# Side-chain requirements of a minibinder against an ArpU family regulator

The target was an ArpU family transcriptional regulator from *Streptococcus suis*, possibly represented here by a single domain.

Target sequence: MFRFDKPDRLTTRSTQEDRLLNAIAVSQEVDEIERAISNLDKLHSDILTEKYVKRQKSDYGIHQDMNISESCFYKTLRTALVDFACIFKNGELLQYKDSQG

Starting minibinder, 94 residues: SNLAKRELLLITAAVAKVLVILLSKGIKEPELEIEFSKLDEETGNVLLAIIRVKDDDGKIRYFRVIIELDDGKLVKLEVKEVSKEEAEAIIAAN

Backbone model:
């Protein structure tokens, strides 16, 4: 019959190879981020993990379980986020100017 | 999965960036919550987030954050303040 198309896979990397390469890149990025969190002071690391990674507890549940005041929790959380921004990708977040909206 | 974990960790970066911007503008004790987030499931390279902020005055503000990675490198970081109505529309569309 007619043959107007070649299989598009003759000249391109397979979908399987693309998925494998992407999975490796994702795993390396997750490891980098987890290392950044683990390098924080323990209280800071614990708060970021509970609030943003696990996300199983309310803010009340977190600071009650850690036996710290609500005020201390939010102050510590803000400090932890600033410290994370300084560490993540060698402070790359801090180097970006406000982007166009 | 690793993609789900990547999304949660990039959300941390999004919140941190919004916080740094707010502190640089003189806001002392902003409270930030994640209203919505979505990571592109096919590539894992584009995060869209809506961050809800309670200002020092108790006023509620919304920020749209877009983070784009290319080969593990940060190539786009966009933060734009949006209205509540815009935030709701973005969430509904995604």
């Amino acid at each position: 019959m007619f043959r107007f198309d070649k299989p598009d896979r003759l000249t391109t990397r397979s979908t399987q190879e693309d998925r494998l390469l992407n999975a490796i890149a994702v795993s390396q990025e997750v490891d980098e981020i987890e290392r950044a969190i683990s390098n924080l002071d323990k209280l800071h690391s614990d708060i970021l993990t509970e609030k943003y990674v696990k996300r199983q507890k309310s803010d009340y549940g977190i600071h009650q379980d850690m036996n710290i005041s609500e005020s201390c929790f939010y102050k510590t959380l803000r400090t932890a986020l600033v410290d994370f921004a300084c560490i993540f990708k060698n402070g790359e977040l801090l180097q970006y100017k406000d982007s166009q909206g | 999965s690793n993609l789900a974990k990547r999304e949660l960790l990039l959300i941390t970066a999004a919140v941190a960036k919004v916080l740094v911007i707010l502190l640089s503008k003189g806001i002392k004790e902003p409270e930030l919550e994640i209203e919505f987030s979505k990571l592109d499931e096919e590539t894992g390279n584009v995060l869209l987030a809506i961050i809800r902020v309670k200002d020092d005055d108790g006023k509620i503000r919304y920020f749209r954050v877009i983070i784009e990675l290319d080969d593990g490198k940060l190539v786009k970081l966009e933060v734009k303040e949006v209205s509540k109505e815009e935030a709701e529309a973005i969430i509904a569309a995604n």

The target's site was largely helical, combining hydrophobic residues such as Ile33, Ile37, Phe84 and Leu93 with the charged Glu34, Lys51, Arg55 and Arg78. The binder met it mainly through its first helix. Each variant was made from the best design so far, called the parent. All structures and binding outcomes were computed predictions, not experimental measurements.

## The first helix and the hydrophobic surface

The first variant carried leucine in place of Ala13 and valine in place of Ile34, and was by far the better predicted binder compared with the starting design. On the first helix, Leu13 kept alanine's contacts with target Phe88 and Leu93 and also reached Ile33. On the first strand, Val34 retained target Tyr52 and added Arg55. Leucine may have filled spare hydrophobic space, but the pose shifted and neither edit was isolated. Both were carried forward.

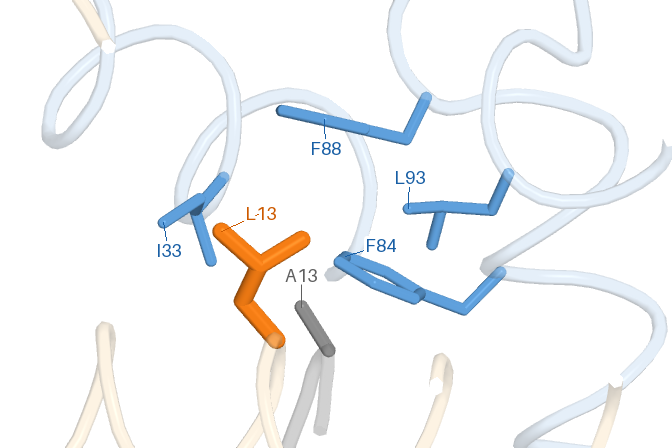
Leucine in place of Ala13, with the old side chain gray, the new one orange, and target Ile33, Phe84, Phe88 and Leu93 blue. In every panel, a dashed line is a polar contact in that particular model; a bond that most other predictions lack is treated as absent in the text.

Leucine in place of Ala16 was expected to weaken the complex greatly. This helical alanine had rested against target Phe84, and the variant could not be placed reliably, suggesting too little room for a larger side chain.

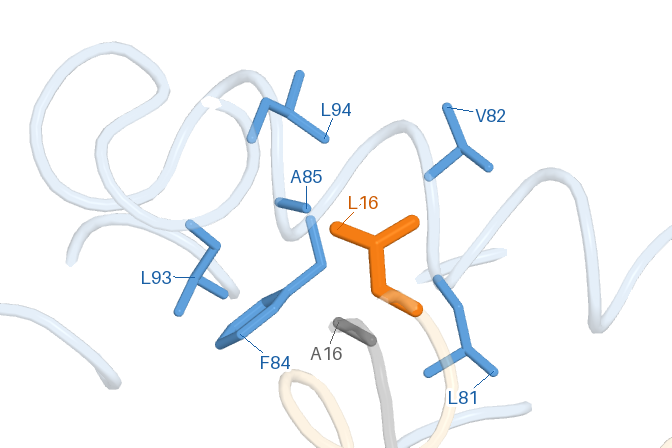
Leucine in place of Ala16, with target Leu81, Phe84, Ala85 and Leu93.

Alanine in place of Leu8, phenylalanine in place of Leu9 and methionine in place of Ala16 made predicted binding far inferior to the parent's. The binder adopted a different pose, in which position 8 lost target Val53 and Arg55, and position 9 kept Glu34 but lost Val30 and Ile33. Met16 reached target Ile33 and Ile37 as well as Phe84, its bulk perhaps displacing the helix.

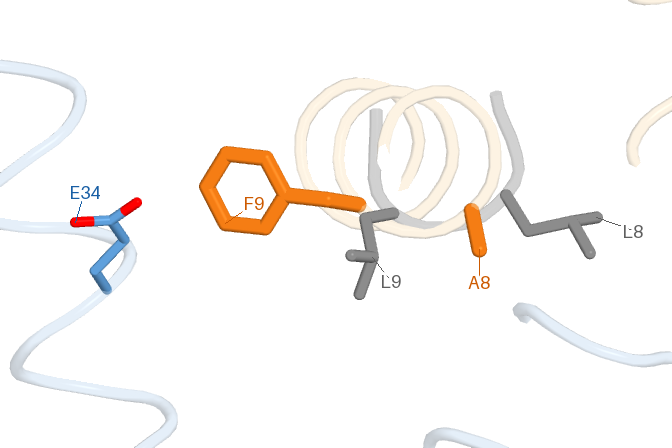
Phenylalanine in place of Leu9 and alanine in place of Leu8, with target Glu34 and the parent superposed on the new pose.

With asparagine in place of Leu10 and tryptophan in place of Lys17, the binder was predicted to bind much less readily. Polar Asn10 gave up packing against target Val30. Trp17 lay against target Leu93, Tyr96 and Lys97 but lacked lysine's hydrogen bond to the Leu93 backbone. Either loss could have mattered in the shifted pose.

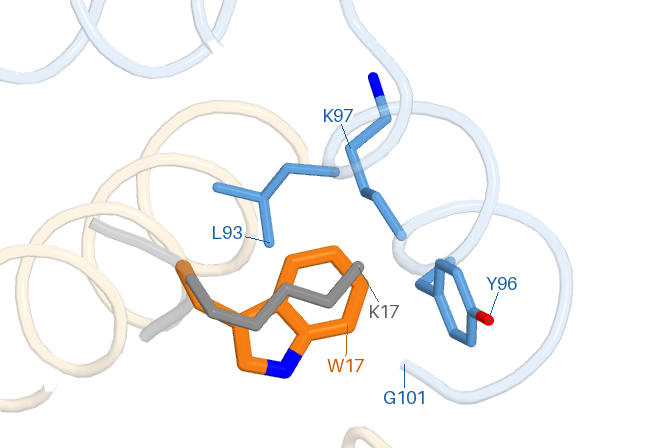
Tryptophan in place of Lys17, with target Leu93, Tyr96 and Lys97.

## The strands and the rim

A variant with arginine in place of both Glu33 and Lys73 was predicted to bind neither better nor worse than the parent, which was retained. Position 33 lost a salt bridge to target Lys51 but escaped the like charge of Asp59, effects that may have cancelled. Position 73, on the fourth strand, only grazed the target in either form.

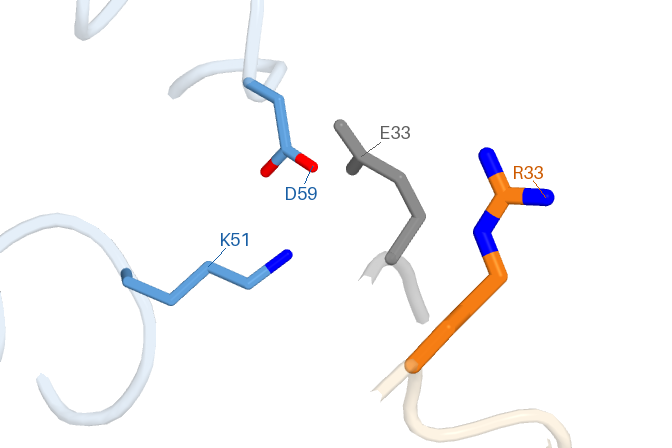
Arginine in place of Glu33, with target Lys51 and Asp59.

Isoleucine in place of Thr43, glutamate in place of Leu74 and methionine in place of Leu77 were expected to leave the complex about as stable. The pose shifted, and position 74 on the fourth strand ceased to pack against target Glu29. Loop position 43 and strand position 77 had little contact before or after, consistent with a tolerant rim. These edits were not kept.

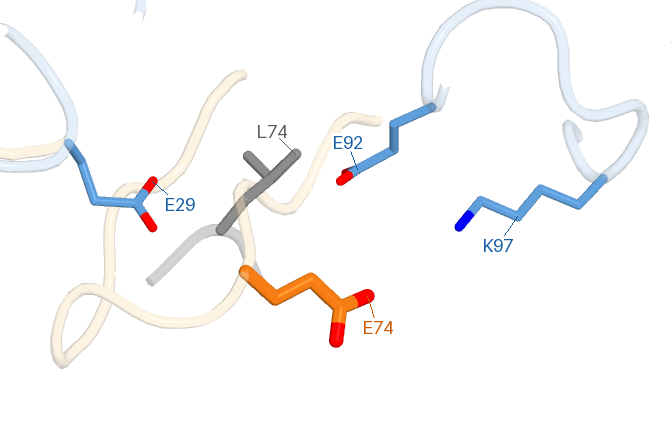
Glutamate in place of Leu74, with target Glu29, Glu92 and Lys97.

Methionine in place of Asn2 and phenylalanine in place of Glu31 left modelled binding on par with the parent's, and were also set aside. Position 2, at the start of the helix, lost only a marginal contact with target Ile24, while Phe31 lay against target Tyr74 as glutamate had.

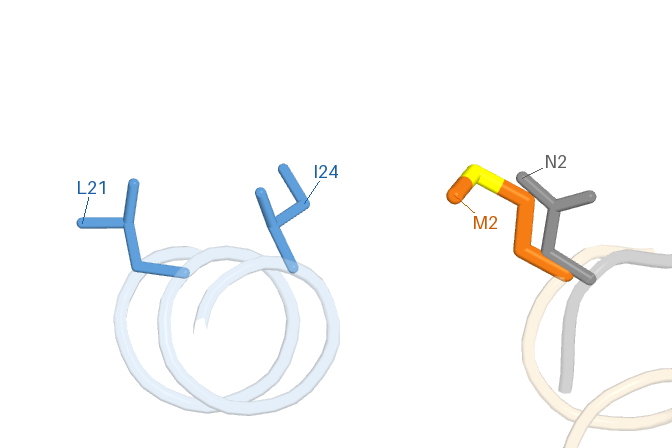
Methionine in place of Asn2, with target Leu21 and Ile24.

## The helix face and its neighbours

Given phenylalanine in place of Leu9 and isoleucine in place of Val34, the binder was predicted to engage the target far less readily. Phe9 kept leucine's partners and added target Ile37 and Val53, while Ile34 retained target Tyr52 and Arg55. However, the pose shifted, and binder Leu10 and Gly72 lost contacts. The ring may have been too bulky, although the reversion at position 34 could have contributed.

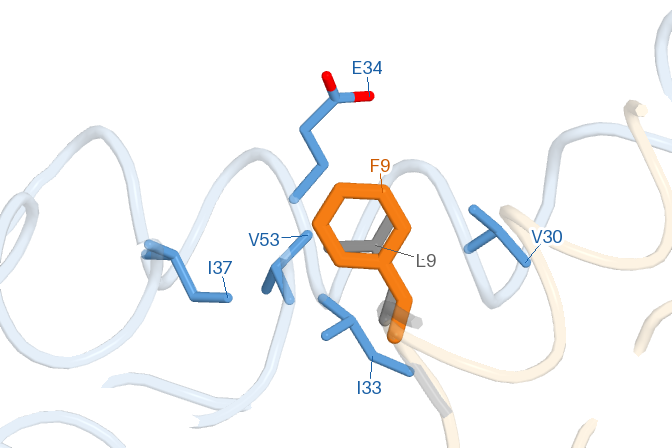
Phenylalanine in place of Leu9, with target Val30, Ile33, Glu34, Ile37 and Val53.

Between the parent and a variant with aspartate in place of Leu8, glutamate in place of Ser37 and histidine in place of Gly72, the better predicted binder was the variant. Asp8 on the helix and Glu37 on the first strand both formed salt bridges with target Arg55, which leucine had packed against and serine had only brushed. In a loop, His72 lost glycine's backbone hydrogen bonds to target Ser27, Gln28 and Glu29. Charge pairing plausibly outweighed this loss, though the contributions were not separated. All three edits entered the parent.

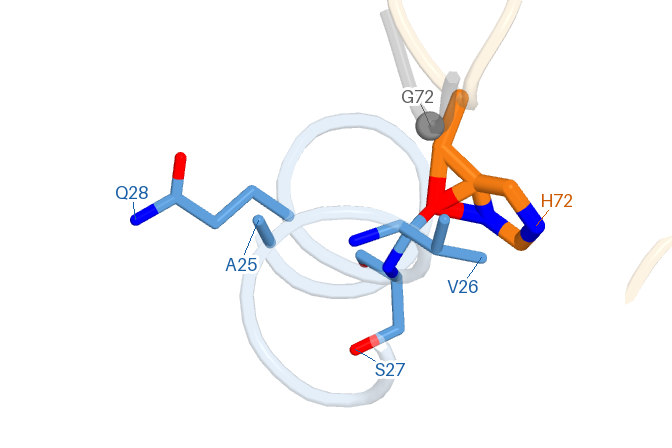
Histidine in place of Gly72, with target Ala25, Val26, Ser27 and Gln28.

Histidine in place of Lys17 together with tyrosine in place of Glu37 was expected to weaken the complex severely. Lys17 had donated hydrogen bonds to the backbone of target Leu93 and Gln95, and Glu37 had paired with target Arg55. Histidine is shorter and tyrosine uncharged, so both interactions were probably compromised, but no dependable pose was available to show this.

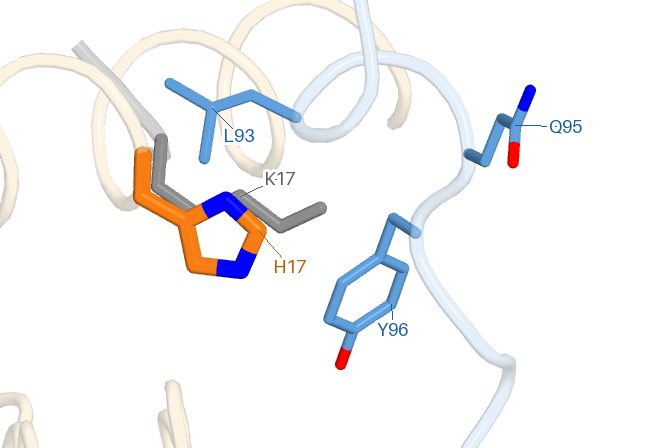
Histidine in place of Lys17, with target Leu93, Gln95 and Tyr96.

In predicted binding, phenylalanine in place of Leu9 and tryptophan in place of Ala16 made the variant far inferior to the parent. In a different pose, Trp16 extended beyond target Phe84 to Ile33, Ile37, Leu48 and Val53, while Phe9 lost all of leucine's steady contacts. Large side chains again seemed incompatible with the helix's original seating.

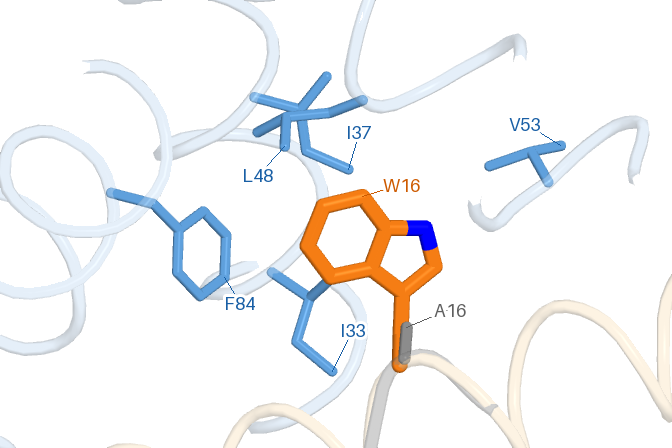
Tryptophan in place of Ala16, with target Ile33, Ile37, Leu48, Val53 and Phe84 and the parent superposed on the new pose.

Carrying methionine in place of Thr12, phenylalanine in place of Leu13 and methionine in place of Val20, the binder was computed to bind much less readily. Met12 packed against target Ile37, Leu48, Tyr52 and Phe84, where threonine had made only light contacts. Phe13 lost target Ile33, and Met20 stayed on target Leu94. The added bulk may have caused the accompanying shift, in which binder Ala16 left target Phe84 and binder Lys17 lost its hydrogen bond to target Leu93.

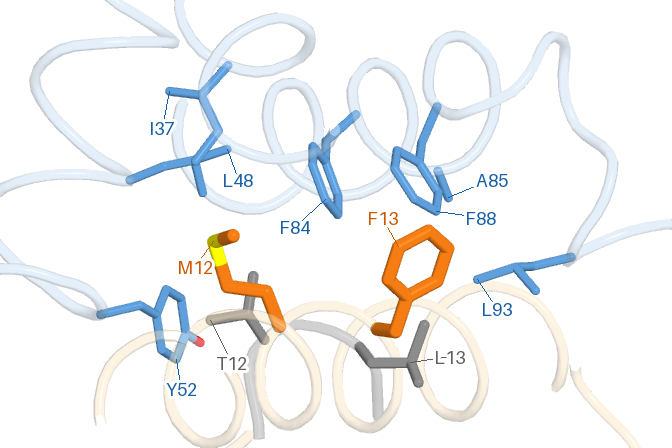
Methionine in place of Thr12 and phenylalanine in place of Leu13, with target Ile37, Leu48, Tyr52, Phe84, Phe88 and Leu93.

## Around target Arg78 and Leu94

When the parent was compared with a variant bearing asparagine in place of binder Glu29, the parent was the better predicted binder. This loop position stayed against target Arg78 and gained a hydrogen bond to it, so the contacts did not explain the decline.

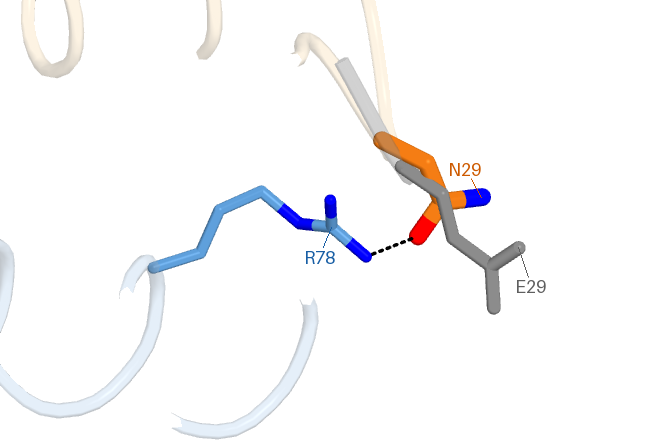
Asparagine in place of binder Glu29, with target Arg78.

Glutamate in place of Val20 was expected to weaken the complex substantially. Valine's packing against target Leu94 disappeared, the pose shifted, and binder Lys17 lost its hydrogen bond to target Gln95. A carboxylate was presumably ill suited to this nonpolar patch.

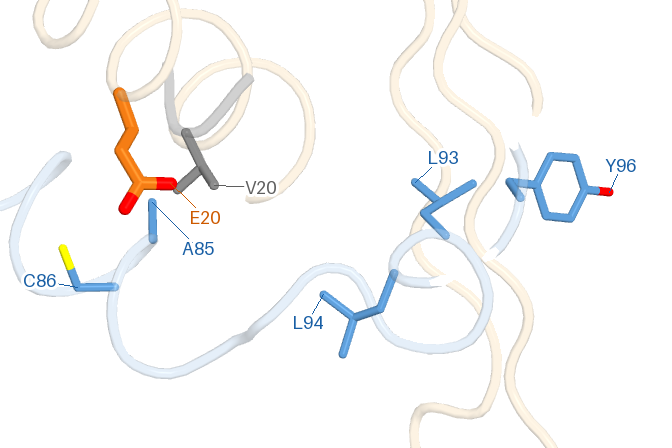
Glutamate in place of Val20, with target Ala85, Leu93, Leu94 and Tyr96.

Aspartate in place of binder Glu29 made modelled binding inferior to the parent's, despite retained packing and a new salt bridge with target Arg78. Since both neutral asparagine and charged aspartate fell short, glutamate's greater length may have mattered more than charge alone.

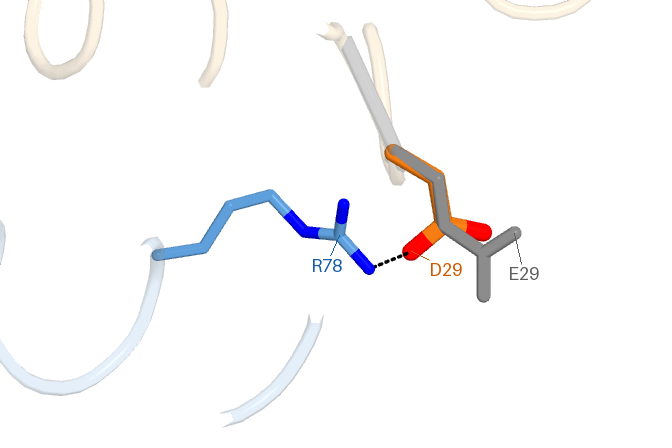
Aspartate in place of binder Glu29, with target Arg78 and the parent superposed on the new pose.

## Around target Tyr52 and Arg55

With glycine in place of Asp8, the binder was predicted to bind more readily. Aspartate's packing against target Val53 and its salt bridge with Arg55 were lost. Elsewhere, however, binder Ala4 gained a backbone hydrogen bond to target Arg55, Thr12 packed against target Phe84, and Glu33 regained its salt bridge with target Lys51. Although glycine usually destabilizes helices, removing the side chain may have allowed a closer fit. This variant became the parent.

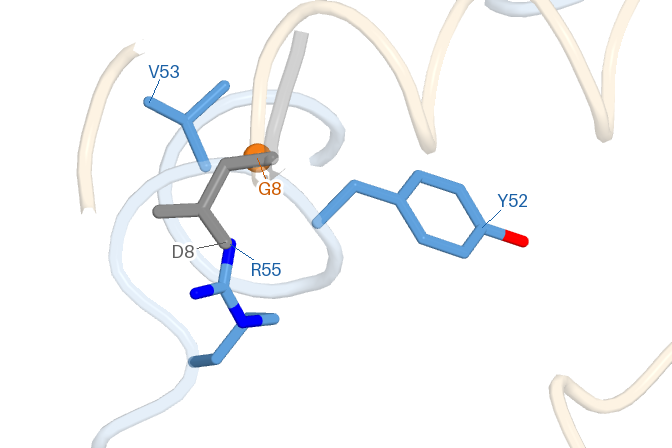
Glycine in place of Asp8, with target Tyr52, Val53 and Arg55.

Of the parent and a variant with isoleucine in place of Thr12 and asparagine in place of binder Glu29, neither was the better predicted binder. Ile12 kept target Phe84 and exchanged Ile37 for Leu48 and Tyr52, while Asn29 again hydrogen-bonded to target Arg78. Isoleucine may have offset asparagine's earlier cost, but that cost had been seen in a different parent. Neither edit was kept.

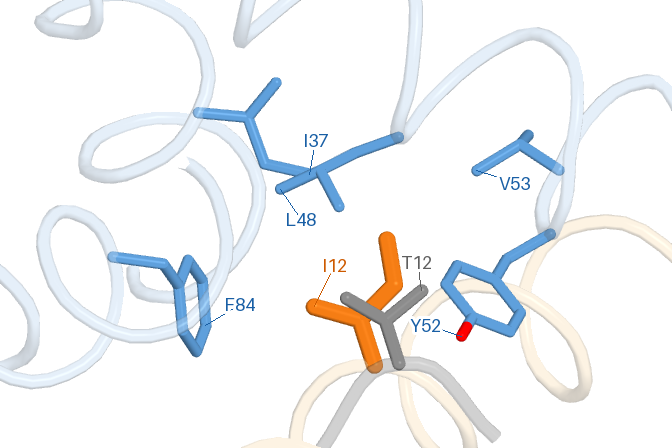
Isoleucine in place of Thr12, with target Ile37, Leu48, Tyr52, Val53 and Phe84.

## The interface as a whole

The best design differed from the start by Gly8, Leu13, Val34, Glu37 and His72. It was predicted to bind far better, through a confidently modelled interface.

Final sequence: SNLAKREGLLITLAVAKVLVILLSKGIKEPELEVEFEKLDEETGNVLLAIIRVKDDDGKIRYFRVIIELDDHKLVKLEVKEVSKEEAEAIIAAN

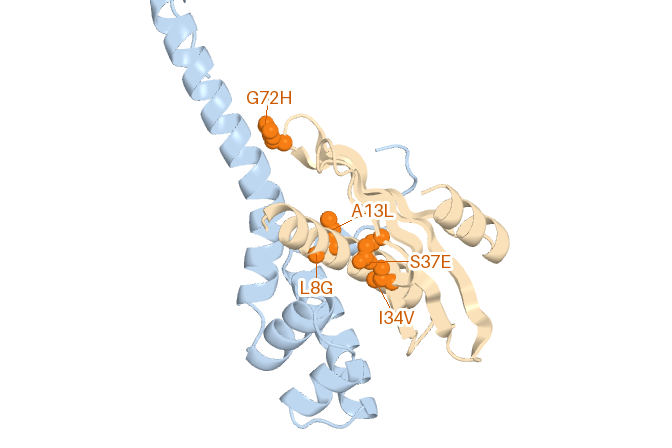
The final complex, with the target pale blue, the binder pale orange and side chains differing from the start as orange spheres.

The predictions favored a binder helix with moderately sized hydrophobic side chains: Leu9 against target Val30 and Ile33, Leu13 among target Ile33, Phe84, Phe88 and Leu93, and Val20 against target Leu94. They favored very small residues at binder positions 8 and 16, while position 12 appeared to accept threonine or isoleucine. Around this core, the preferred design used Lys17 to reach the target backbone, Glu37 to pair with target Arg55, and Glu29 to lie against target Arg78.

The clearest things to avoid in the binder were bulk at position 16, negative charge at position 20 and a shorter side chain at position 29. Aromatic residues at positions 9, 13, 17 and 37 also accompanied large predicted losses, though only in combination with other edits. Overall, the predictions favored a well-seated helix over extra contacts from any one side chain.